Minibinder variants against a bacterial deaminase domain-containing protein

The target is a bacterial deaminase domain-containing protein, of which this sequence may be a single domain: MKELRGNLSSKYKKSGNFAVAEVDVSGISKSEFYAQSSINELKGSLEHKVPDISLQPENPMFKATEAVGKNGFNYLRNTDTEYKILNDIASRLGDNTQASGRIKLFTELDTCDSCNKVIAEFAAKYKNIELEVVHNNGNRIIP

The site spans a set of strands, where hydrophobic side chains lie among charged ones, and the helices and loops beside them.

The starting design is a helical minibinder of 88 residues: SERRRREEDRRFFLRGKLLGDRAIFLAMAEEHLSPRTRRIADRIDYIHARVRRNASPEEIERALAAMRREKERLERVIEEQLAEAANN

Predicted complex (target, then binder):
Amino acid sequence: MKELRGNLSSKYKKSGNFAVAEVDVSGISKSEFYAQSSINELKGSLEHKVPDISLQPENPMFKATEAVGKNGFNYLRNTDTEYKILNDIASRLGDNTQASGRIKLFTELDTCDSCNKVIAEFAAKYKNIELEVVHNNGNRIIP
Amino acid sequence: SERRRREEDRRFFLRGKLLGDRAIFLAMAEEHLSPRTRRIADRIDYIHARVRRNASPEEIERALAAMRREKERLERVIEEQLAEAANN
């Protein structure tokens, strides 16, 4: 599928929002998750080159809701990096609600109401996981 | 200590940014695949491959800067290719 049809350079010109998570949870061997708001699926050689990125979930455990974005428009937040990462982790855990450990989620931009809801739902389902969210207060982290 | 924690957090975040940028720029190249965009994608992979797991924040910053220069080159190549296609 060519999800990237249209003006690809325009779609990718801004760095977009990204997030990375440090994961130390029983039952999960992958310790590092990351996502980019502009990458929702992989095709062609990308499946071999970046197989470990978290993508838009096909059957999300935690559903997206509409929220106001940074541009002031209300839209369905089903491409947010936190949404993608937390659903990726949840797909690996499934009904293993006894999984224990900690997750530290770093995000470049502030979370929205939709993302905060997904965060709350994740924490409610996996009560033995300590979830910490760190964000740059709307600023990009550029040393 | 809090300082050590902040430094470790910064390094981890920069590593994540490097991974994300590589993925985006490779996706751009793949959407407009050609000998020129493939060469740029190879440079991006080379930049990423040189960054060790324990790289310092400064090393990661240099890699990020190098990748952004490759992104700019990639954008120019893509624009040229789109213009060439529009003239047919």

Its first helix supplies most of the interface, running from target strand residues F18, V20 and F106 past Y34 to target helix residues Y12, S45 and K49. All structures and binding outcomes here are computed, not measured. Each variant adds one mutation to the working design, meaning the best design up to that point.

1. D45P replaces an aspartate in binder helix 2 that forms a salt bridge with target K49. Next to the starting design, the variant is predicted to bind about equally well. The proline makes no lasting target contact, which suggests that the bridge contributes little. The mutation is not kept.

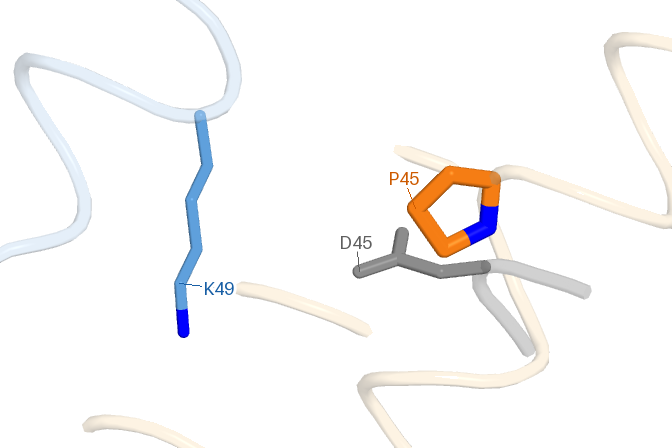
D45P near target K49, with the old side chain in gray, the new one in orange and the target residue in blue. In every panel, a dashed line is a polar contact in that particular model; the discussion ignores those that don't recur across predictions.

2. E31I changes a glutamate late in binder helix 1 that has no regular partner on the target. Set against the working design, the variant is much the same in modelled binding. The isoleucine finds no partner either, so its hydrophobic surface probably goes unused. E31 stays.

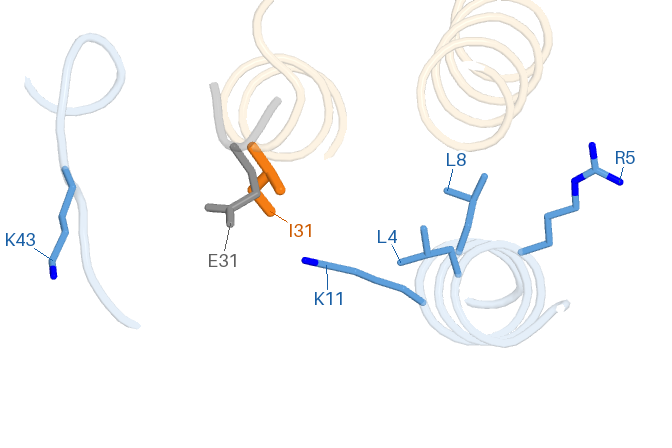
E31I with target L8, K11 and K43.

3. F13M replaces a helix 1 phenylalanine that rests against target F18, F106 and E108. Bearing this mutation, the binder is predicted to bind far more strongly. M13 retains the contact with target F106, while binder R15 now lies against target E32 and binder K17 loses its salt bridge to target E108. A flexible side chain may fit this aromatic patch more easily than a rigid ring, letting the helix settle. F13M enters the working design.

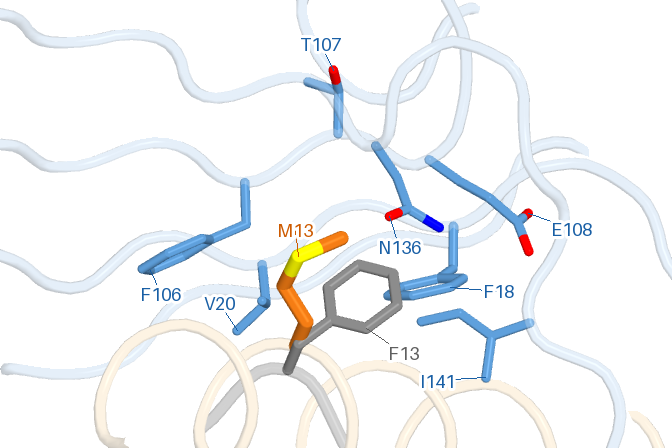
F13M among target F18, V20, F106 and E108.

4. L26I alters a helix 1 leucine that leans on target K49. Compared with the working design, the variant is expected to bind far worse. I26 touches both target L46 and K49, but binder E30, one turn along, loses its hydrogen bond to the backbone of target S45. Isoleucine branches closer to the main chain than leucine does, and that shape may disturb the fit at this end of the helix. L26 stays.

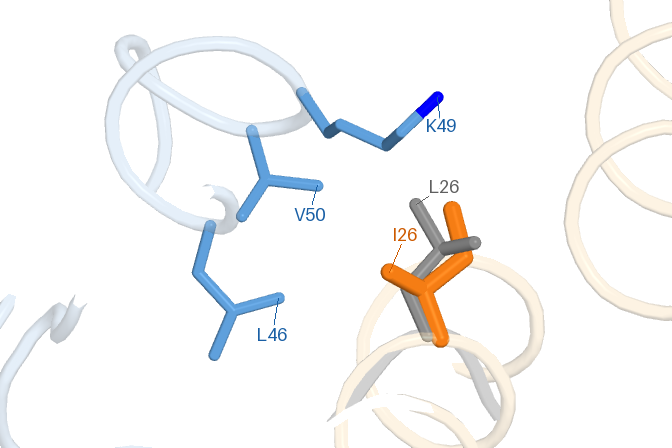
L26I beside target L46, K49 and V50.

5. L26D puts an aspartate in place of the same leucine, next to target K49. Against the working design, its computed binding is far inferior. No reliable bound arrangement emerges, so there are no new contacts to read. A short carboxylate is probably costly to bury where leucine covers the target lysine, even with a positive charge nearby. The mutation is dropped.

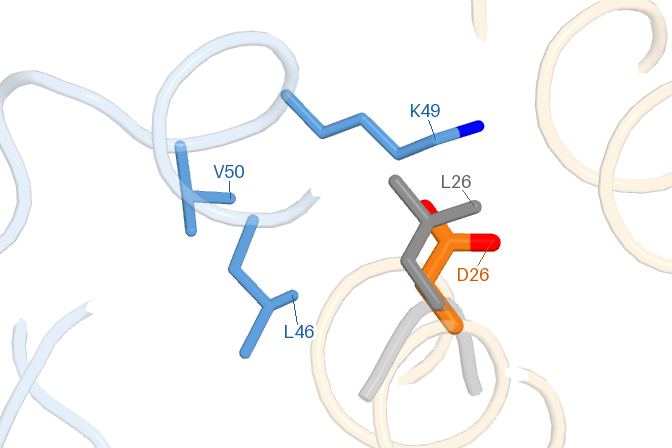
L26D with target L46, K49 and V50.

6. R22D reverses the charge of a helix 1 arginine that hydrogen-bonds to the backbone of target K49. With this mutation, the binder is predicted to bind much less strongly. D22 holds no steady contact and the binder shifts: its L19 and A23 meet target V50, its R5 approaches the like charge of target R102, and target E32 loses its packing with binder R15 and its salt bridge with binder R53. Aspartate lacks arginine's reach and hydrogen-bond donors, so the change likely removes an anchor. R22 stays.

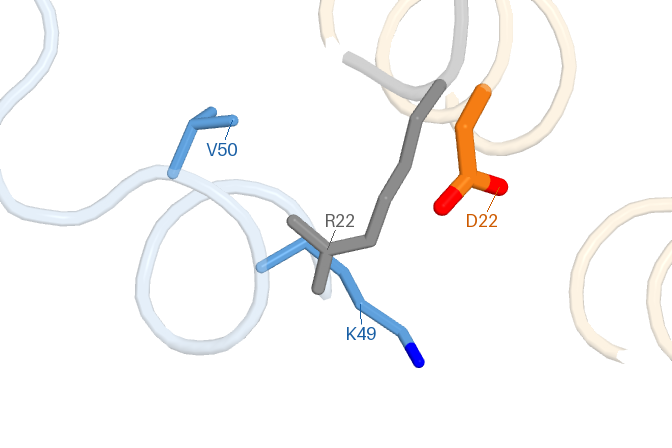
R22D near target K49 and V50.

7. A23Y enlarges a helix 1 alanine that only grazes target I39, V50 and I53. Next to the working design, the variant binds far worse in the prediction. The tyrosine presses against all three residues, but the binder moves, and packing is lost between binder R15 and target E32 and between binder K17 and target F18. The ring seems too large for the space and may lever the helix out of position. A23 is retained.

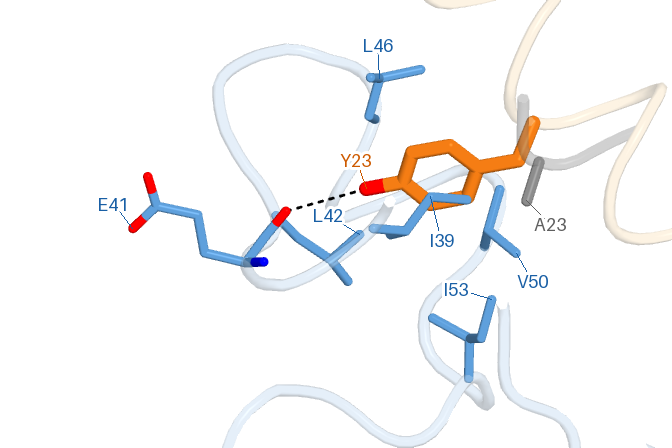
A23Y among target I39, L46, V50 and I53.

8. E30K replaces a helix 1 glutamate that hydrogen-bonds to both the side chain and the backbone of target S45. When the variant is set against the working design, its predicted binding is far poorer. Its placement on the target is too uncertain to assign contacts. Lysine's charged amine cannot accept hydrogen bonds as a carboxylate does, so this end of the helix plausibly loses its hold. E30 stays.

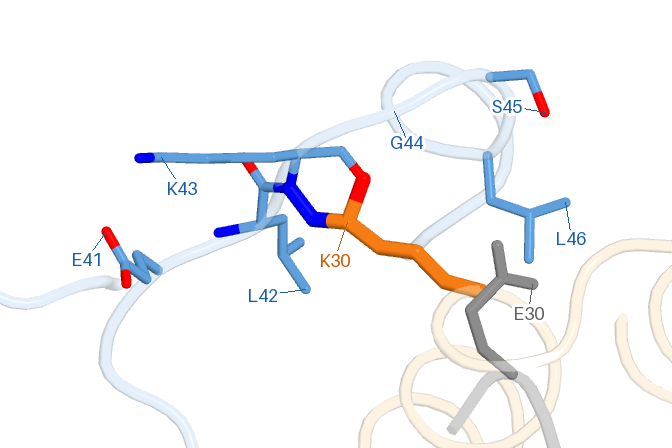
E30K with target K43, G44, S45 and L46.

9. H32Y changes a histidine in the loop after binder helix 1 that makes no persistent target contact. Carrying this mutation, the binder is expected to bind more strongly. Y32 lies against target L8 and Y12 and hydrogen-bonds to the backbone of target S9. Binder M13, M28 and E31 also gain packing, on target F18, L8 and Y12 respectively. The longer, hydroxyl-tipped aromatic may help draw the binder against this target helix. H32Y joins F13M in the working design.

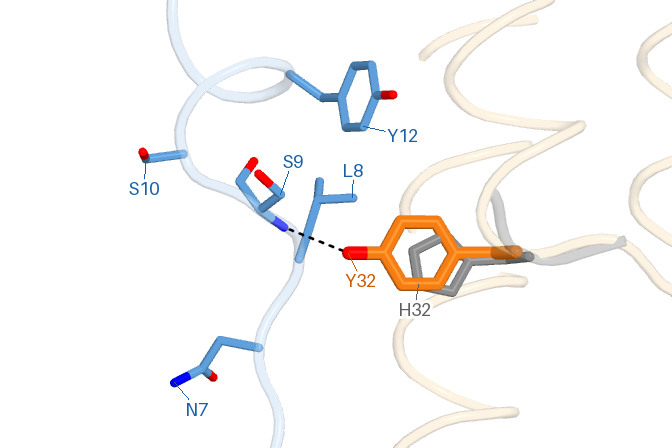
H32Y beside target L8, S9 and Y12.

10. F12M replaces a helix 1 phenylalanine that covers target V20, A21, E22, E32 and F106. Relative to the working design, the variant is predicted to bind better. M12 keeps target V20, E22 and F106, and its neighbour M13 now reaches target T107 and V134, although binder E8 comes near the like charge of target E22. The slimmer side chain probably lets the helix sit more snugly on the strands. F12M is carried forward with F13M and H32Y.

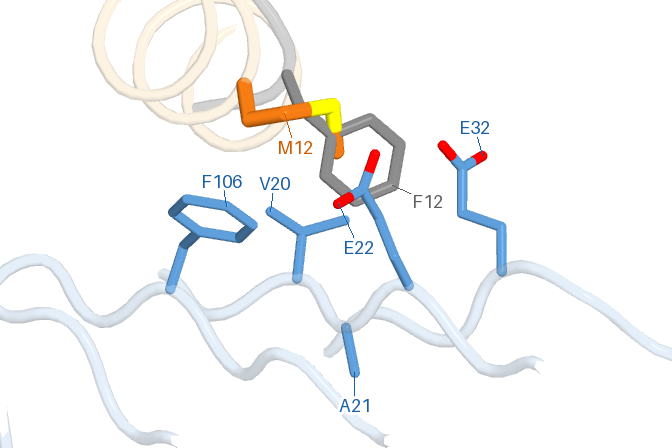
F12M with target V20, E22, E32 and F106.

11. E31D shortens a binder glutamate that now just brushes target K11. Set beside the working design, the variant is essentially indistinguishable in computed binding. D31 sits against target Y12 and hydrogen-bonds to it, and the contacts do not explain why this brings no gain. Together with E31I, the result suggests a tolerant position. E31 stays.

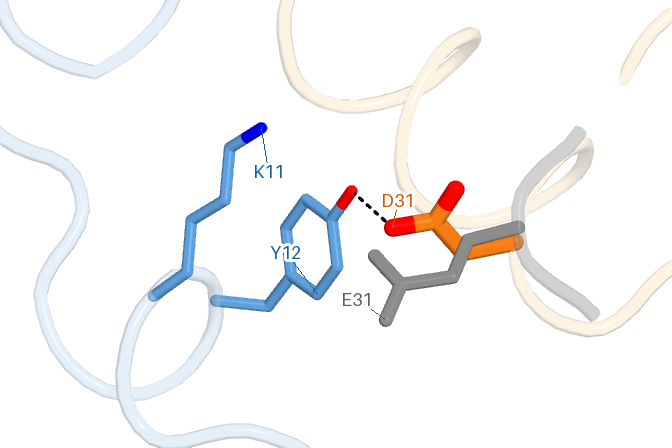
E31D near target K11 and Y12.

12. L19K introduces a charge at a helix 1 leucine that rests on target Y34. Bearing this mutation, the binder is modelled as binding far less strongly. K19 still touches target Y34 and adds a salt bridge to target E32, but binder M13 loses target T107 and H135. Binder E8 also moves away from target E22. The new bridge apparently cannot repay the cost of partly burying a charge and loosening the packing on the strands. L19 is retained.

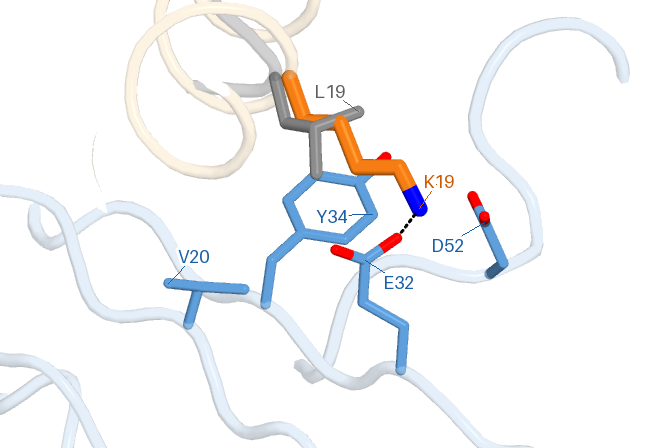
L19K among target V20, E32, Y34 and D52.

13. R53Y replaces a binder loop arginine that hydrogen-bonds to target S31 and lies against target E32, forming a salt bridge with it. Next to the working design, the variant is expected to bind about as well. Y53 keeps only the packing against target E32. The lost polar contacts may be worth little because they compete with water, and because binder R15 also pairs with that glutamate. R53 stays.

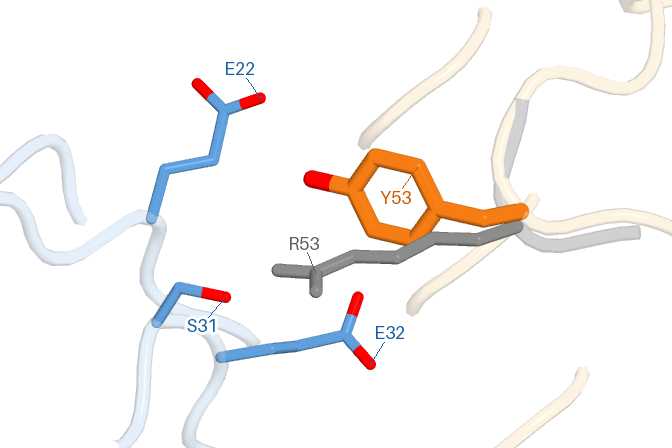
R53Y with target E22, S31 and E32.

14. E75M changes a glutamate in binder helix 3 that makes only glancing contact with target Y12. Weighed against the working design, its predicted binding is comparable. M75 reaches target L8, while binder I24 loses its contact with target Q36. The two changes may offset each other, or both may be minor. The mutation is not kept.

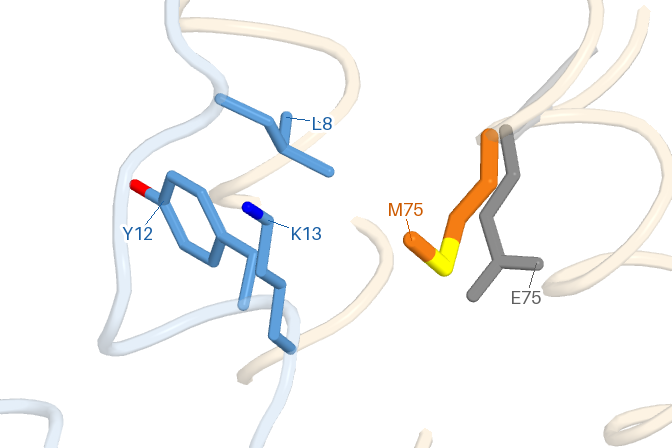
E75M near target L8, Y12 and K13.

15. E75W places a tryptophan at the same helix 3 position, at the fringe of target Y12. With this mutation, the binder's predicted strength is about unchanged. The ring spreads over target L8, Y12 and K13. Since neither methionine nor tryptophan helps, extra hydrophobic contact from this position appears to count for little. E75 stays.

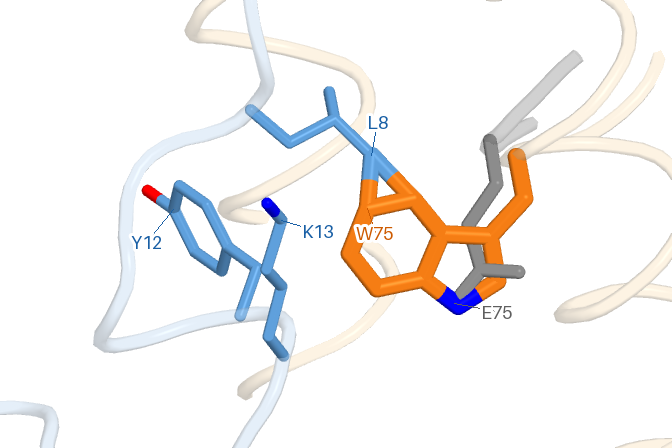
E75W with target L8, Y12 and K13.

16. L26R exchanges the binder leucine lying against target K49 for an arginine. Compared with the working design, the variant is predicted to bind worse. R26 contacts target L46 instead, binder E30 loses its hydrogen bond to the target S45 side chain, and binder M13 loses target F18. Binder R5 also leaves the like charge of target K104. Repulsion from target K49 may redirect the arginine and unsettle the helix, and all three replacements suggest that this spot suits leucine's shape as well as its neutrality. L26 stays.

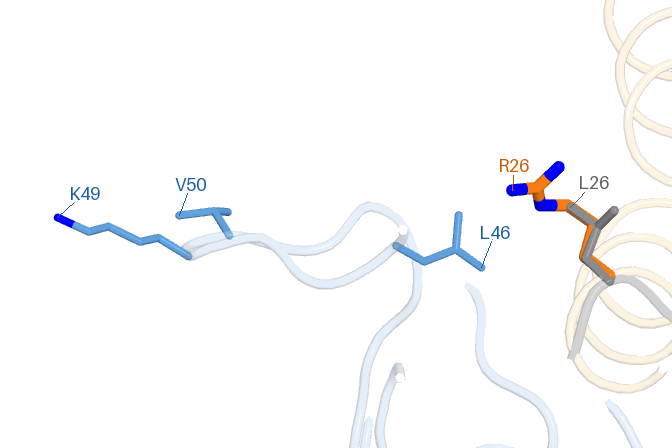
L26R beside target L46, K49 and V50.

The best design of the series carries F12M, F13M and H32Y. It is predicted to bind far better than the starting design, and its interface is modelled with confidence. Its sequence is: SERRRREEDRRMMLRGKLLGDRAIFLAMAEEYLSPRTRRIADRIDYIHARVRRNASPEEIERALAAMRREKERLERVIEEQLAEAANN

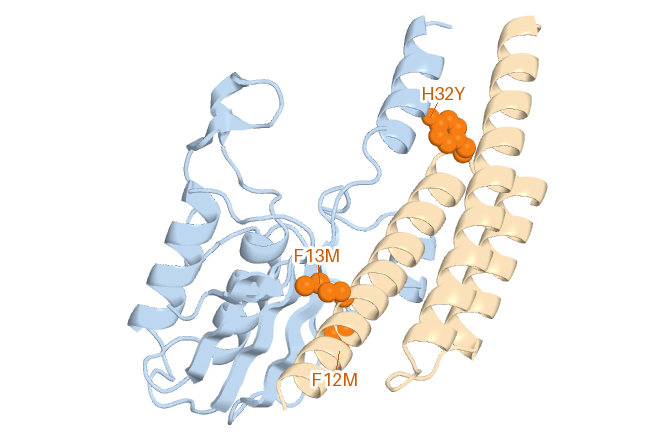
The final complex, with the target in pale blue, the binder in pale orange and the side chains changed by F12M, F13M and H32Y as orange spheres.

Against this target, the predictions favor one long, closely seated helix. At binder positions 12 and 13 they prefer flexible methionine to phenylalanine over the strand patch of target F18, V20 and F106, with the larger gain at 13. Further along, they favor leucine at 19 against target Y34, a small residue at 23 facing target I39, V50 and I53, and leucine at 26 against target K49. Two polar anchors appear to hold the helix in place: binder R22, donating to the backbone of target K49, and binder E30, accepting from target S45. Tyrosine is preferred to histidine at binder position 32, although its contacts near target L8 and Y12 are not steady in the final complex, so the reason is less certain.

The changes to avoid, by these predictions, are charge reversal at binder position 22 or 30, lysine at 19, a bulky ring at 23, and either a charge or isoleucine's early branch at 26. Binder positions 31, 45, 53 and 75 tolerate the replacements tried without benefiting from them. An added contact is a poor guide by itself, since the variants with better predicted binding all gain packing elsewhere along helix 1, while several of the weaker ones gain a local contact and lose others.